# Tuning a minibinder against a PqqD family chaperone

The target is a bacterial lasso peptide biosynthesis PqqD family chaperone.

Target sequence: MTRKLAIYQASNVVAVKDQVSSDLEGESVILHLKSGTYYGLNDVGASIWNLIQEPKKVSELREAILEEYEVEPEQCEREILELLQQLAAKELIEVKNEAVV

Starting binder sequence: SRYRGLILFLFIQAVGPELAEQGEEPSDEEILALFEEFLNSEERRELLAEYADVLKYPYWIIESEAGGYPPEVAEILEVFANQ

Here is the predicted structure of the unmutated complex.
Amino acid sequence: MTRKLAIYQASNVVAVKDQVSSDLEGESVILHLKSGTYYGLNDVGASIWNLIQEPKKVSELREAILEEYEVEPEQCEREILELLQQLAAKELIEVKNEAVV
Amino acid sequence: SRYRGLILFLFIQAVGPELAEQGEEPSDEEILALFEEFLNSEERRELLAEYADVLKYPYWIIESEAGGYPPEVAEILEVFANQ
């Protein structure tokens, strides 16, 4: 049994390297090279996917989406976290939680 | 136009198995021509209709059926990444 990492506002997320993707007019198609499964994302999901090609905090994603789209902040936060959980479950992202040492 | 990424997803679903069965690597021009044909096809309309309920939601992620056509899918994605 594998435990999933919790995803918080301060978590850093980044897309895995072992994938190929294309953004077509604000929507994305992603091929996970190891599994051979491919995925489609709508415009909001594609915006998040494009942002996390470099490491980003979840809070940065929230700010970017709220700036670009007219959505309720609390719903936006829940839906971003839900999407990130799905991406993590599909092994499309890495999640890092920094600890205070 | 709207839903071009979803249409690309559906195009790969429709054409990928045929390309894999043939075993030939299509040229970029062949891929683009097939995509234009798909855009205007009844098949595109039928496949889009299967996703109508998903498209009502403000966020969606859709997943292909199991089974890999990674060489063909990757080639197609690279063509559209360079557009």
């Amino acid at each position: 049994m594998t435990r999933k990492l919790a995803i918080y506002q301060a978590s850093n997320v980044v897309a895995v390297k072992d994938q190929v993707s294309s953004d077509l007019e604000g929507e994305s198609v992603i091929l996970h090279l190891k599994s051979g499964t491919y995925y489609g994302l709508n415009d909001v999901g594609a915006s998040i996917w494009n942002l996390i090609q470099e490491p980003k905090k979840v809070s940065e994603l929230r700010e970017a989406i709220l700036e670009e789209y007219e959505v309720e902040p609390e719903q936006c936060e829940r839906e971003i976290l839900e999407l990130l959980q799905q991406l993590a479950a599909k092994e499309l992202i890495e999640v890092k939680n920094e600890a205070v040492v | 136009s709207r839903y071009r990424g979803l249409i690309l997803f559906l195009f790969i679903q429709a054409v990928g198995p045929e390309l894999a069965e043939q075993g030939e690597e299509p040229s970029d021009e062949e891929i683009l021509a097939l995509f234009e044909e798909f855009l205007n096809s009844e098949e595109r309309r039928e496949l889009l209709a299967e996703y109508a309920d998903v498209l009502k939601y403000p966020y969606w992620i859709i997943e292909s059926e199991a089974g890999g056509y990674p060489p063909e899918v990757a080639e197609i994605l690279e063509v559209f990444a360079n557009q």

Nothing here has been measured in a laboratory: all structures and all effects on binding are computed predictions.

## 1. p.Glu63Tyr

Glu63, on the binder's strand, lies against target Thr37 and Tyr39 and forms a salt bridge with target Lys90. What does a tyrosine do here?

The substitution is predicted to be strongly deleterious, and the starting design remains the running best. No reliable binding pose emerges. Losing the charge that pairs with target Lys90 may be responsible, as may the ring's bulk.

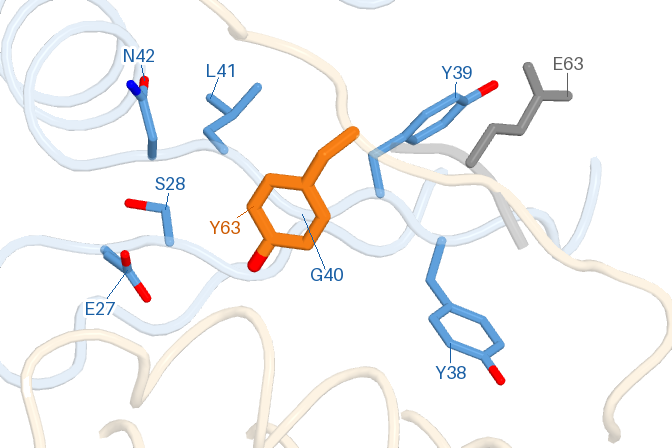
p.Glu63Tyr near target Tyr38, Tyr39 and Gly40, with the old side chain gray, the new one orange and target residues blue. Only one of the repeated predictions is pictured each time, with dashes for its possible hydrogen bonds; the text follows the consensus of the predictions, so the two can differ.

## 2. p.Trp60Gly/p.Ser64Lys

Binder loop residue Trp60 touches target Glu27, Gly40, Leu41 and Asn42, pairing backbones with the last. Binder strand residue Ser64 touches and hydrogen-bonds to target Tyr38. How do glycine and lysine compare?

The variant is a much better predicted binder and becomes the running best. Both positions keep their backbone pairing, while binder Tyr57 gains a hydrogen bond to target Asn42 and binder Pro58 meets target Asp43. Removing the large ring may let the loop settle, although this step alone cannot divide the credit.

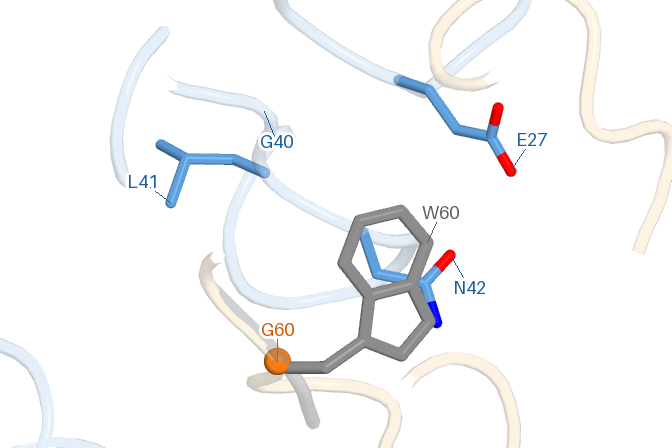
p.Trp60Gly beside target Glu27, Gly40, Leu41 and Asn42.

## 3. p.Leu6Glu/p.Leu55Asp

The binder's Leu6, in a loop, and Leu55, in helix 3, make backbone hydrogen bonds to target Glu27 and Asn42, respectively. What if both become acidic?

The result is a much poorer predicted binder and is set aside. Binder Glu6 keeps its bond, but Asp55 has no lasting contact, and binder Tyr57 also loses its bond to target Asn42. Repulsion from target Glu27 and Asp43 is a plausible cause.

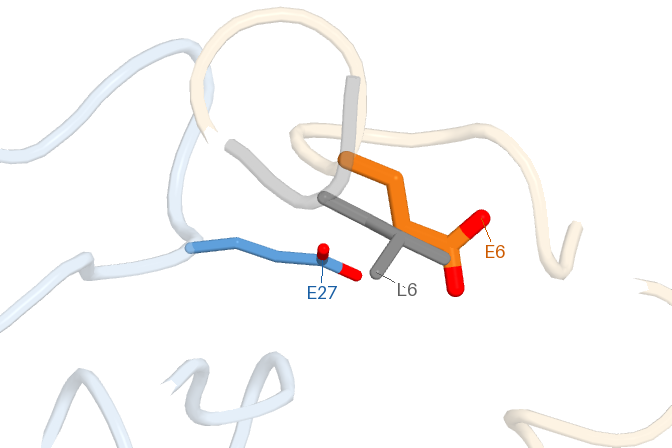
p.Leu6Glu next to target Glu27.

## 4. p.Leu6Lys/p.Ile12Thr/p.Val73Leu

Binder Leu6 bonds to target Glu27. On the binder's helices, Ile12 and Val73 both touch target Tyr38, and Val73 also meets target Leu31. How does changing all three play out?

Together the substitutions are predicted to be strongly deleterious, and none is kept. The complex cannot be modelled with confidence. A polar threonine and a larger leucine might disturb the nonpolar packing around target Tyr38, but the lysine could also contribute.

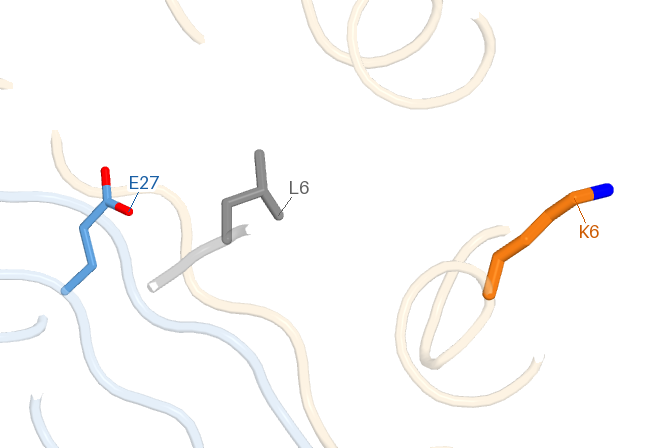
p.Leu6Lys, overlaid on the earlier pose, with target Glu27.

## 5. p.Gly5Glu/p.Tyr57His/p.Tyr59Arg

In the binder's loops, Gly5 and Tyr57 make backbone hydrogen bonds to target Glu27 and Asn42, while Tyr59 rests on target Val44, Ile48 and Glu79. What follows from replacing them?

This is a far poorer predicted binder, so the running best stands. Its placement is uncertain. Arginine may suit the largely nonpolar patch badly, or glutamate may be repelled by target Glu27.

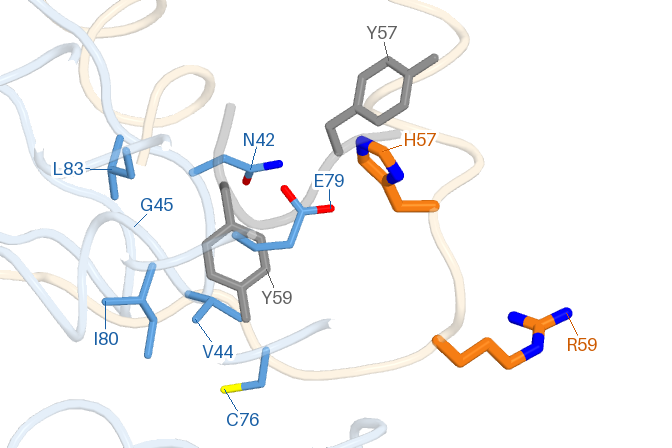
p.Tyr57His/p.Tyr59Arg among target Asn42, Val44, Glu79 and Ile80.

## 6. p.Phe35Tyr/p.Tyr69Phe

Binder Phe35, in helix 2, grazes target Leu24, and binder loop residue Tyr69 touches and hydrogen-bonds to target Tyr38. Does it matter which ring carries a hydroxyl?

The exchange is predicted to be neutral and is not carried forward. Binder Tyr35 makes no stable contact, and Phe69 still leans on target Tyr38 without the hydrogen bond. The ring at binder position 69 therefore seems sufficient.

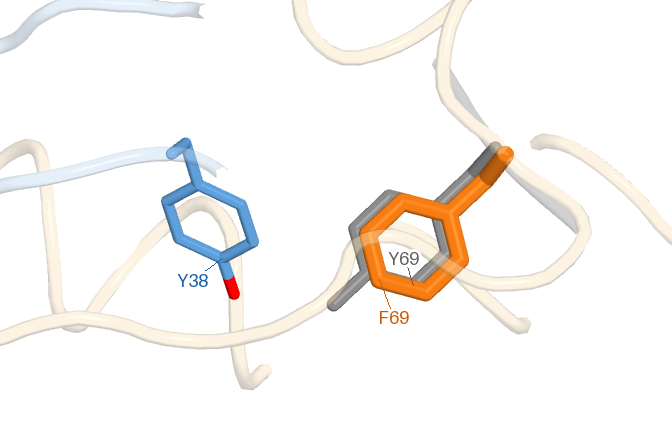
p.Tyr69Phe alongside target Tyr38.

## 7. p.Phe9Met/p.Phe35Leu

Phe9, in the binder's helix 1, covers target Tyr38, Tyr39 and Gly40, while binder Phe35 just reaches target Leu24. What happens with nonaromatic hydrophobic side chains?

The pair is predicted to be highly deleterious and is dropped. No dependable pose is found. Losing binder Phe9's broad, flat surface is the likelier cause, though Phe35 could matter to the binder's own fold.

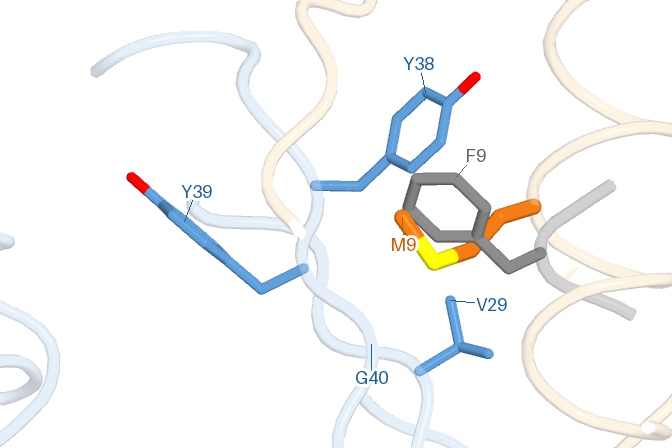
p.Phe9Met with target Val29, Tyr38, Tyr39 and Gly40.

## 8. p.Leu77His

From the binder's helix 4, Leu77 sits against target Val20, Val29 and Leu31. How does histidine fare there?

It gives a much poorer predicted binder, and leucine stays. The new contacts are too uncertain to describe, but a polar ring probably pays a penalty for burial among aliphatic side chains that offer it no hydrogen bonds.

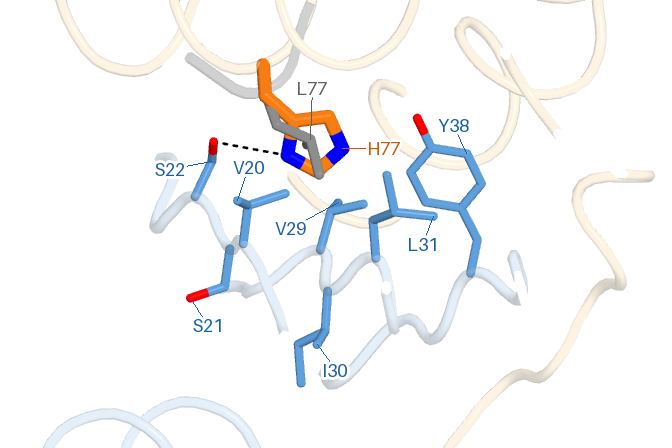
p.Leu77His near target Val20, Ser22, Val29 and Leu31.

## 9. p.Ile62Leu/p.Lys64Ser

Binder strand residues Ile62 and Lys64 touch and pair backbones with target Gly40 and Tyr38, respectively. What comes of pairing a leucine with the original serine?

The combination is predicted to be deleterious, leaving the running best unchanged. Both backbone pairings survive, but binder Leu62 no longer packs against target Gly40, and binder Ala66 loses its backbone bond to target Gly36. Isoleucine's β-branched shape may support the strand better, although the serine could equally be responsible.

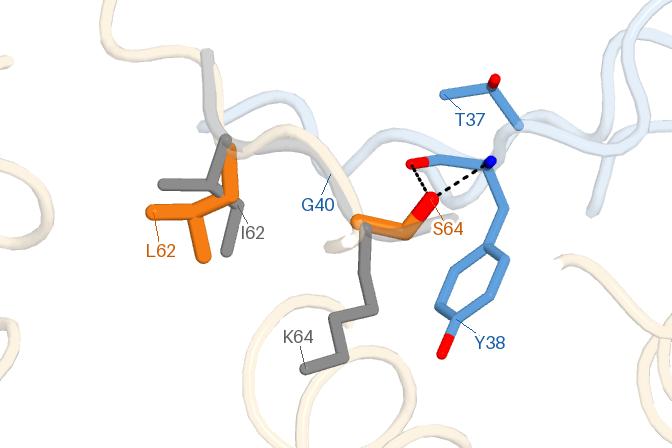
p.Ile62Leu/p.Lys64Ser opposite target Thr37, Tyr38 and Gly40.

## 10. p.Gly60Met

Binder Gly60 meets the target only through a backbone pairing with Asn42. What does adding a side chain do?

Methionine is predicted to be strongly deleterious, so glycine is retained. The pairing persists and binder Ile61 even gains contact with target Gln86, so the contacts do not explain the result. Together with step 2, it suggests that this loop favors glycine's small size or backbone freedom.

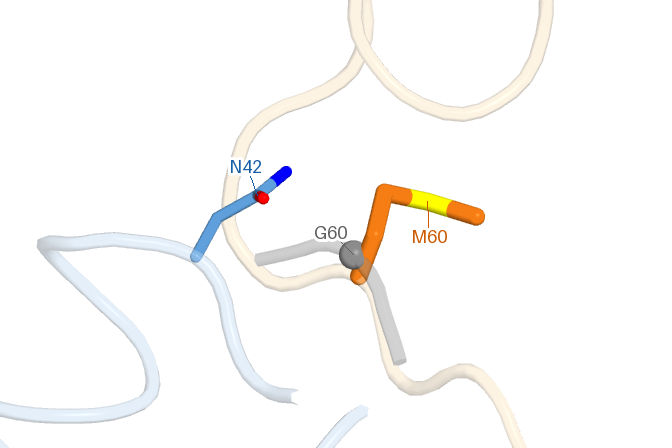
p.Gly60Met beside target Asn42.

## 11. p.Leu55His/p.Tyr59Leu/p.Val73Ala

Binder Leu55 bonds to target Asn42, binder Tyr59 covers target Val44, Ile48 and Glu79, and binder Val73 touches target Leu31 and Tyr38. How does this trio of substitutions perform?

A far poorer predicted binder results, and it is discarded. It has no trustworthy pose. Smaller side chains at binder positions 59 and 73 may leave both patches underfilled, but no single substitution can be blamed.

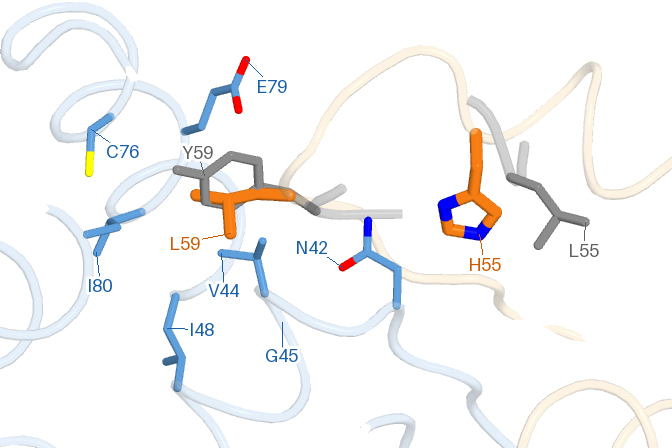
p.Leu55His/p.Tyr59Leu with target Asn42, Val44, Ile48 and Glu79.

## 12. p.Ile61Ser/p.Glu65Asp/p.Leu77Gly

On the binder's strand, Ile61 contacts target Tyr39, Leu41 and Lys90, and Glu65 skims target Gly36 through Tyr38. Binder Leu77 covers target Val20, Val29 and Leu31. What if all three shrink?

The change is predicted to be severely deleterious and is not adopted. The binder cannot be placed reliably, probably because two hydrophobic anchors disappear at once. Glycine may also destabilize helix 4.

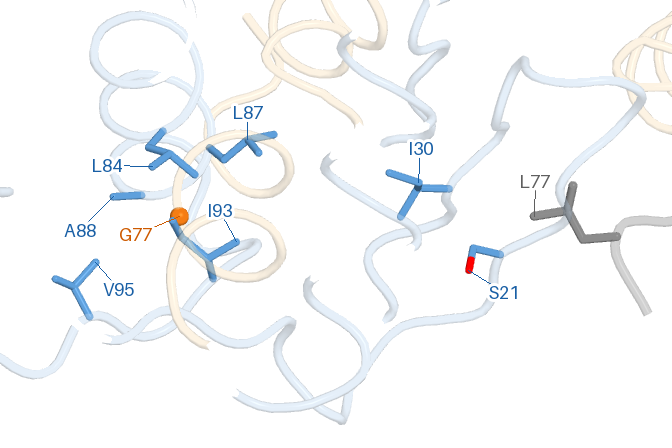
p.Leu77Gly, overlaid on the earlier pose, with target residues including Ser21, Ile30 and Leu87.

## 13. p.Pro58Ser

Binder loop residue Pro58 touches target Asp43 and Val44 and makes backbone bonds with target Val44 and Gly45. What does serine change?

It is predicted to be neutral, and the running best keeps proline. Binder Ser58 preserves the backbone bonds and the contact with target Val44, and hydrogen-bonds to target Asp43. The backbone appears to do most of the work here.

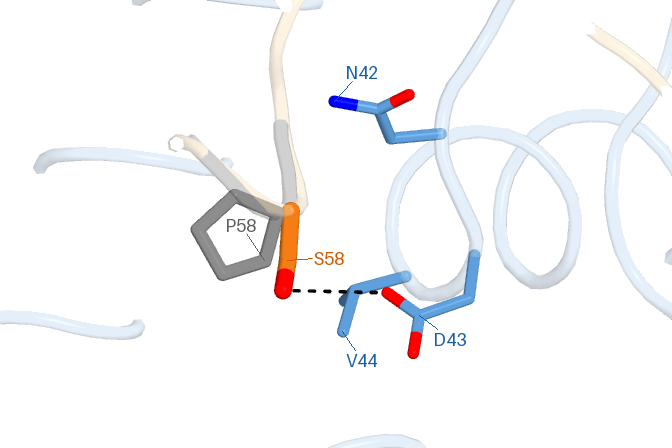
p.Pro58Ser next to target Asn42, Asp43 and Val44.

## 14. p.Arg4Ser

Arg4, in the binder's opening loop, lies against target Leu24 and Glu25 and forms a salt bridge with the latter. How does a short, uncharged side chain compare?

The variant is a better predicted binder and takes over as the running best. Binder Ser4 hydrogen-bonds to target Glu27, while target Leu24 gains a backbone bond with binder Gly5 and contact with binder Leu8. A closer-fitting loop may outweigh the lost salt bridge.

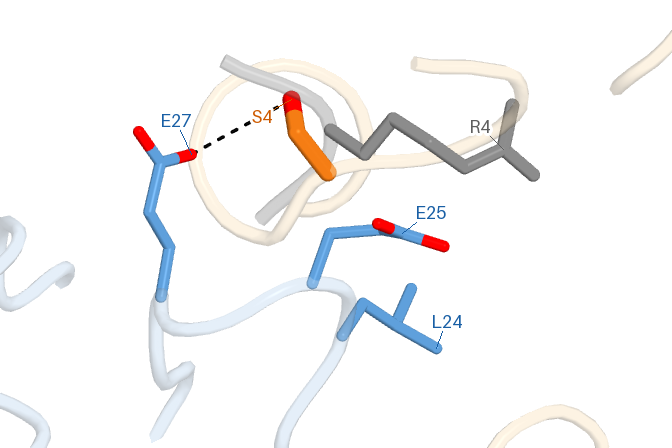
p.Arg4Ser near target Leu24, Glu25 and Glu27.

## 15. p.Leu77Ile

Binder Leu77 occupies the patch formed by target Val20, Val29 and Leu31. What is the effect of its isomer?

Isoleucine is predicted to be deleterious and is not kept. It retains those contacts and adds target Ser21 and Ser22, so lost contact is not the explanation. A β-branched residue may simply sit less comfortably in this helix.

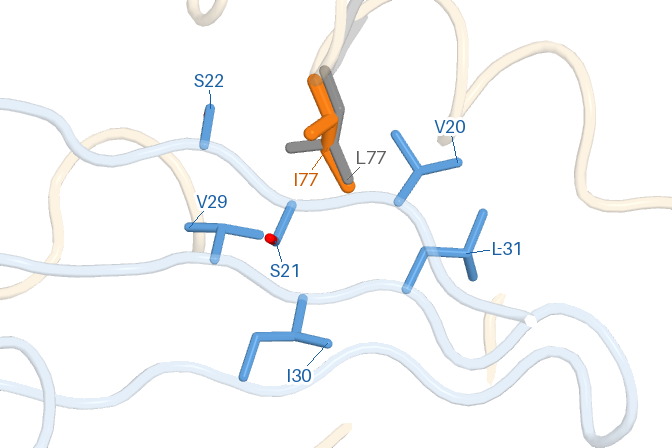
p.Leu77Ile among target Val20, Ser21, Ser22, Val29 and Leu31.

## 16. p.Ser4Arg/p.Pro70Glu/p.Pro71Glu

Binder Ser4 hydrogen-bonds to target Glu27. At the start of the binder's helix 4, Pro70 touches target Gly36 and Pro71 has no lasting target contact. What happens when arginine returns alongside two glutamates?

The set is predicted to be beneficial and gives the new running best. Binder Arg4 only brushes target Glu27, without its former salt bridge. Binder Glu70 still touches target Gly36, binder Glu71 stays clear, and binder Leu6 now lies against target Glu27, Gly40 and Leu41. Only the glutamates distinguish this design from that of step 2, so the gain probably comes from that pair, perhaps because acidic residues suit a helix's first turn.

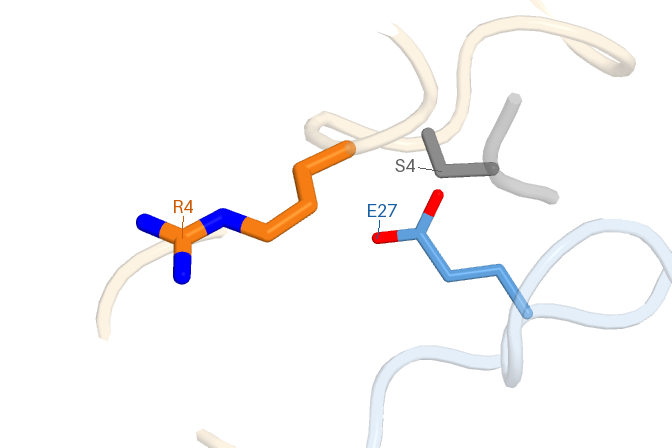
p.Ser4Arg alongside target Glu27.

## 17. p.Tyr57Lys/p.Ile61Phe/p.Lys64Leu

Binder Tyr57 bonds to target Asn42, binder Ile61 touches target Tyr39, Leu41 and Lys90, and binder Lys64 pairs with target Tyr38. How do these loop and strand substitutions fare?

They make a much poorer predicted binder, and the running best holds. Binder Lys57 and Leu64 keep the old contacts, and Phe61 additionally reaches target Leu83, Gln86, Leu87 and Leu92, while binder Leu6 leaves target Leu41. The ring may crowd the site, but the contacts give no clear explanation.

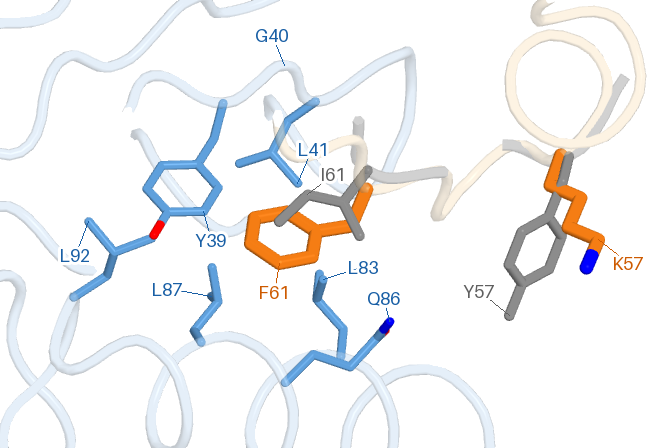
p.Tyr57Lys/p.Ile61Phe with target Tyr39, Leu41, Leu83 and Leu87.

## 18. p.Tyr59Arg/p.Gly60Trp

Binder Tyr59 rests on target Val44, Ile48, Glu79 and Ile80, and binder Gly60 pairs with target Asn42. What does arginine beside the original tryptophan do?

The pair is predicted to be strongly deleterious and is left behind. No convincing pose emerges. In line with earlier steps, either losing the tyrosine's packing or adding bulk at binder position 60 could be the cause.

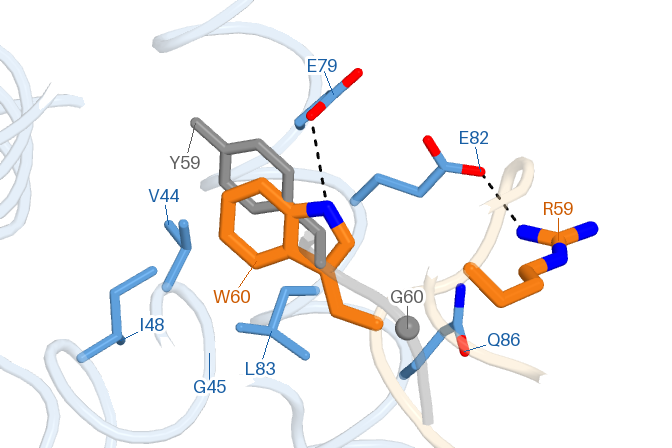
p.Tyr59Arg/p.Gly60Trp near target Val44, Ile48, Glu79 and Leu83.

## 19. p.Gln13Glu

Gln13, in the binder's helix 1, makes only glancing contact with target Tyr38. Does a negative charge make a difference?

The substitution is predicted to be neutral and is not taken up. Binder Glu13 touches target Tyr38 just as lightly, which suggests that the position is peripheral.

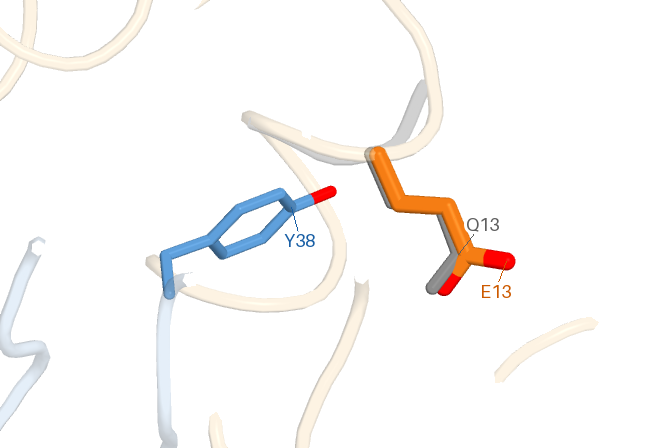
p.Gln13Glu beside target Tyr38.

## The resulting design

The overall best comes from step 16 and is a much better predicted binder than the start, with a confidently modelled interface. Its net change is p.Trp60Gly/p.Ser64Lys/p.Pro70Glu/p.Pro71Glu.

Final binder sequence: SRYRGLILFLFIQAVGPELAEQGEEPSDEEILALFEEFLNSEERRELLAEYADVLKYPYGIIEKEAGGYEEEVAEILEVFANQ

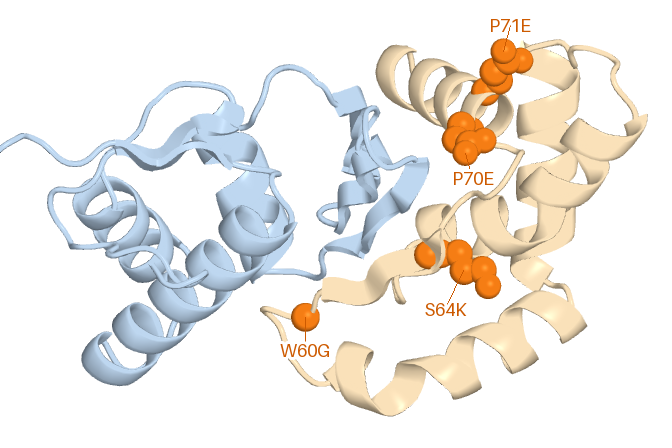
The whole final complex, with the target pale blue, the binder pale orange and side chains that differ from the start as orange spheres.

## What this target wants from a binder

The predictions favor a binder that pairs its backbone along the target's exposed strand, with binder Gly60, Ile62, Lys64 and Ala66 facing target Asn42, Gly40, Tyr38 and Gly36. Glycine is preferred at binder position 60, and glutamate at 63, opposite target Lys90. Binder Ile61, Ile62 and Lys64 also look worth keeping, though the evidence comes only from combined substitutions.

Around that strand, the models favor well-fitted hydrophobic side chains. The clearest case is binder Leu77, near target Val20 and Val29, where both histidine and isoleucine are predicted to be deleterious. Combined substitutions also support aromatic rings at binder positions 9 and 59, and binder Ile12 and Val73 around target Tyr38. At the edges, the predictions favor glutamates over the proline pair opening helix 4, do not require a salt bridge from binder position 4, and tolerate modest changes at binder positions 13, 58 and 69.

They argue against acidic residues near target Glu27 and Asn42, against shrinking the hydrophobic anchors or making them polar, and against bulk at binder position 60. Extra contacts alone are a poor guide, since several variants touch more of the target yet are poorer predicted binders.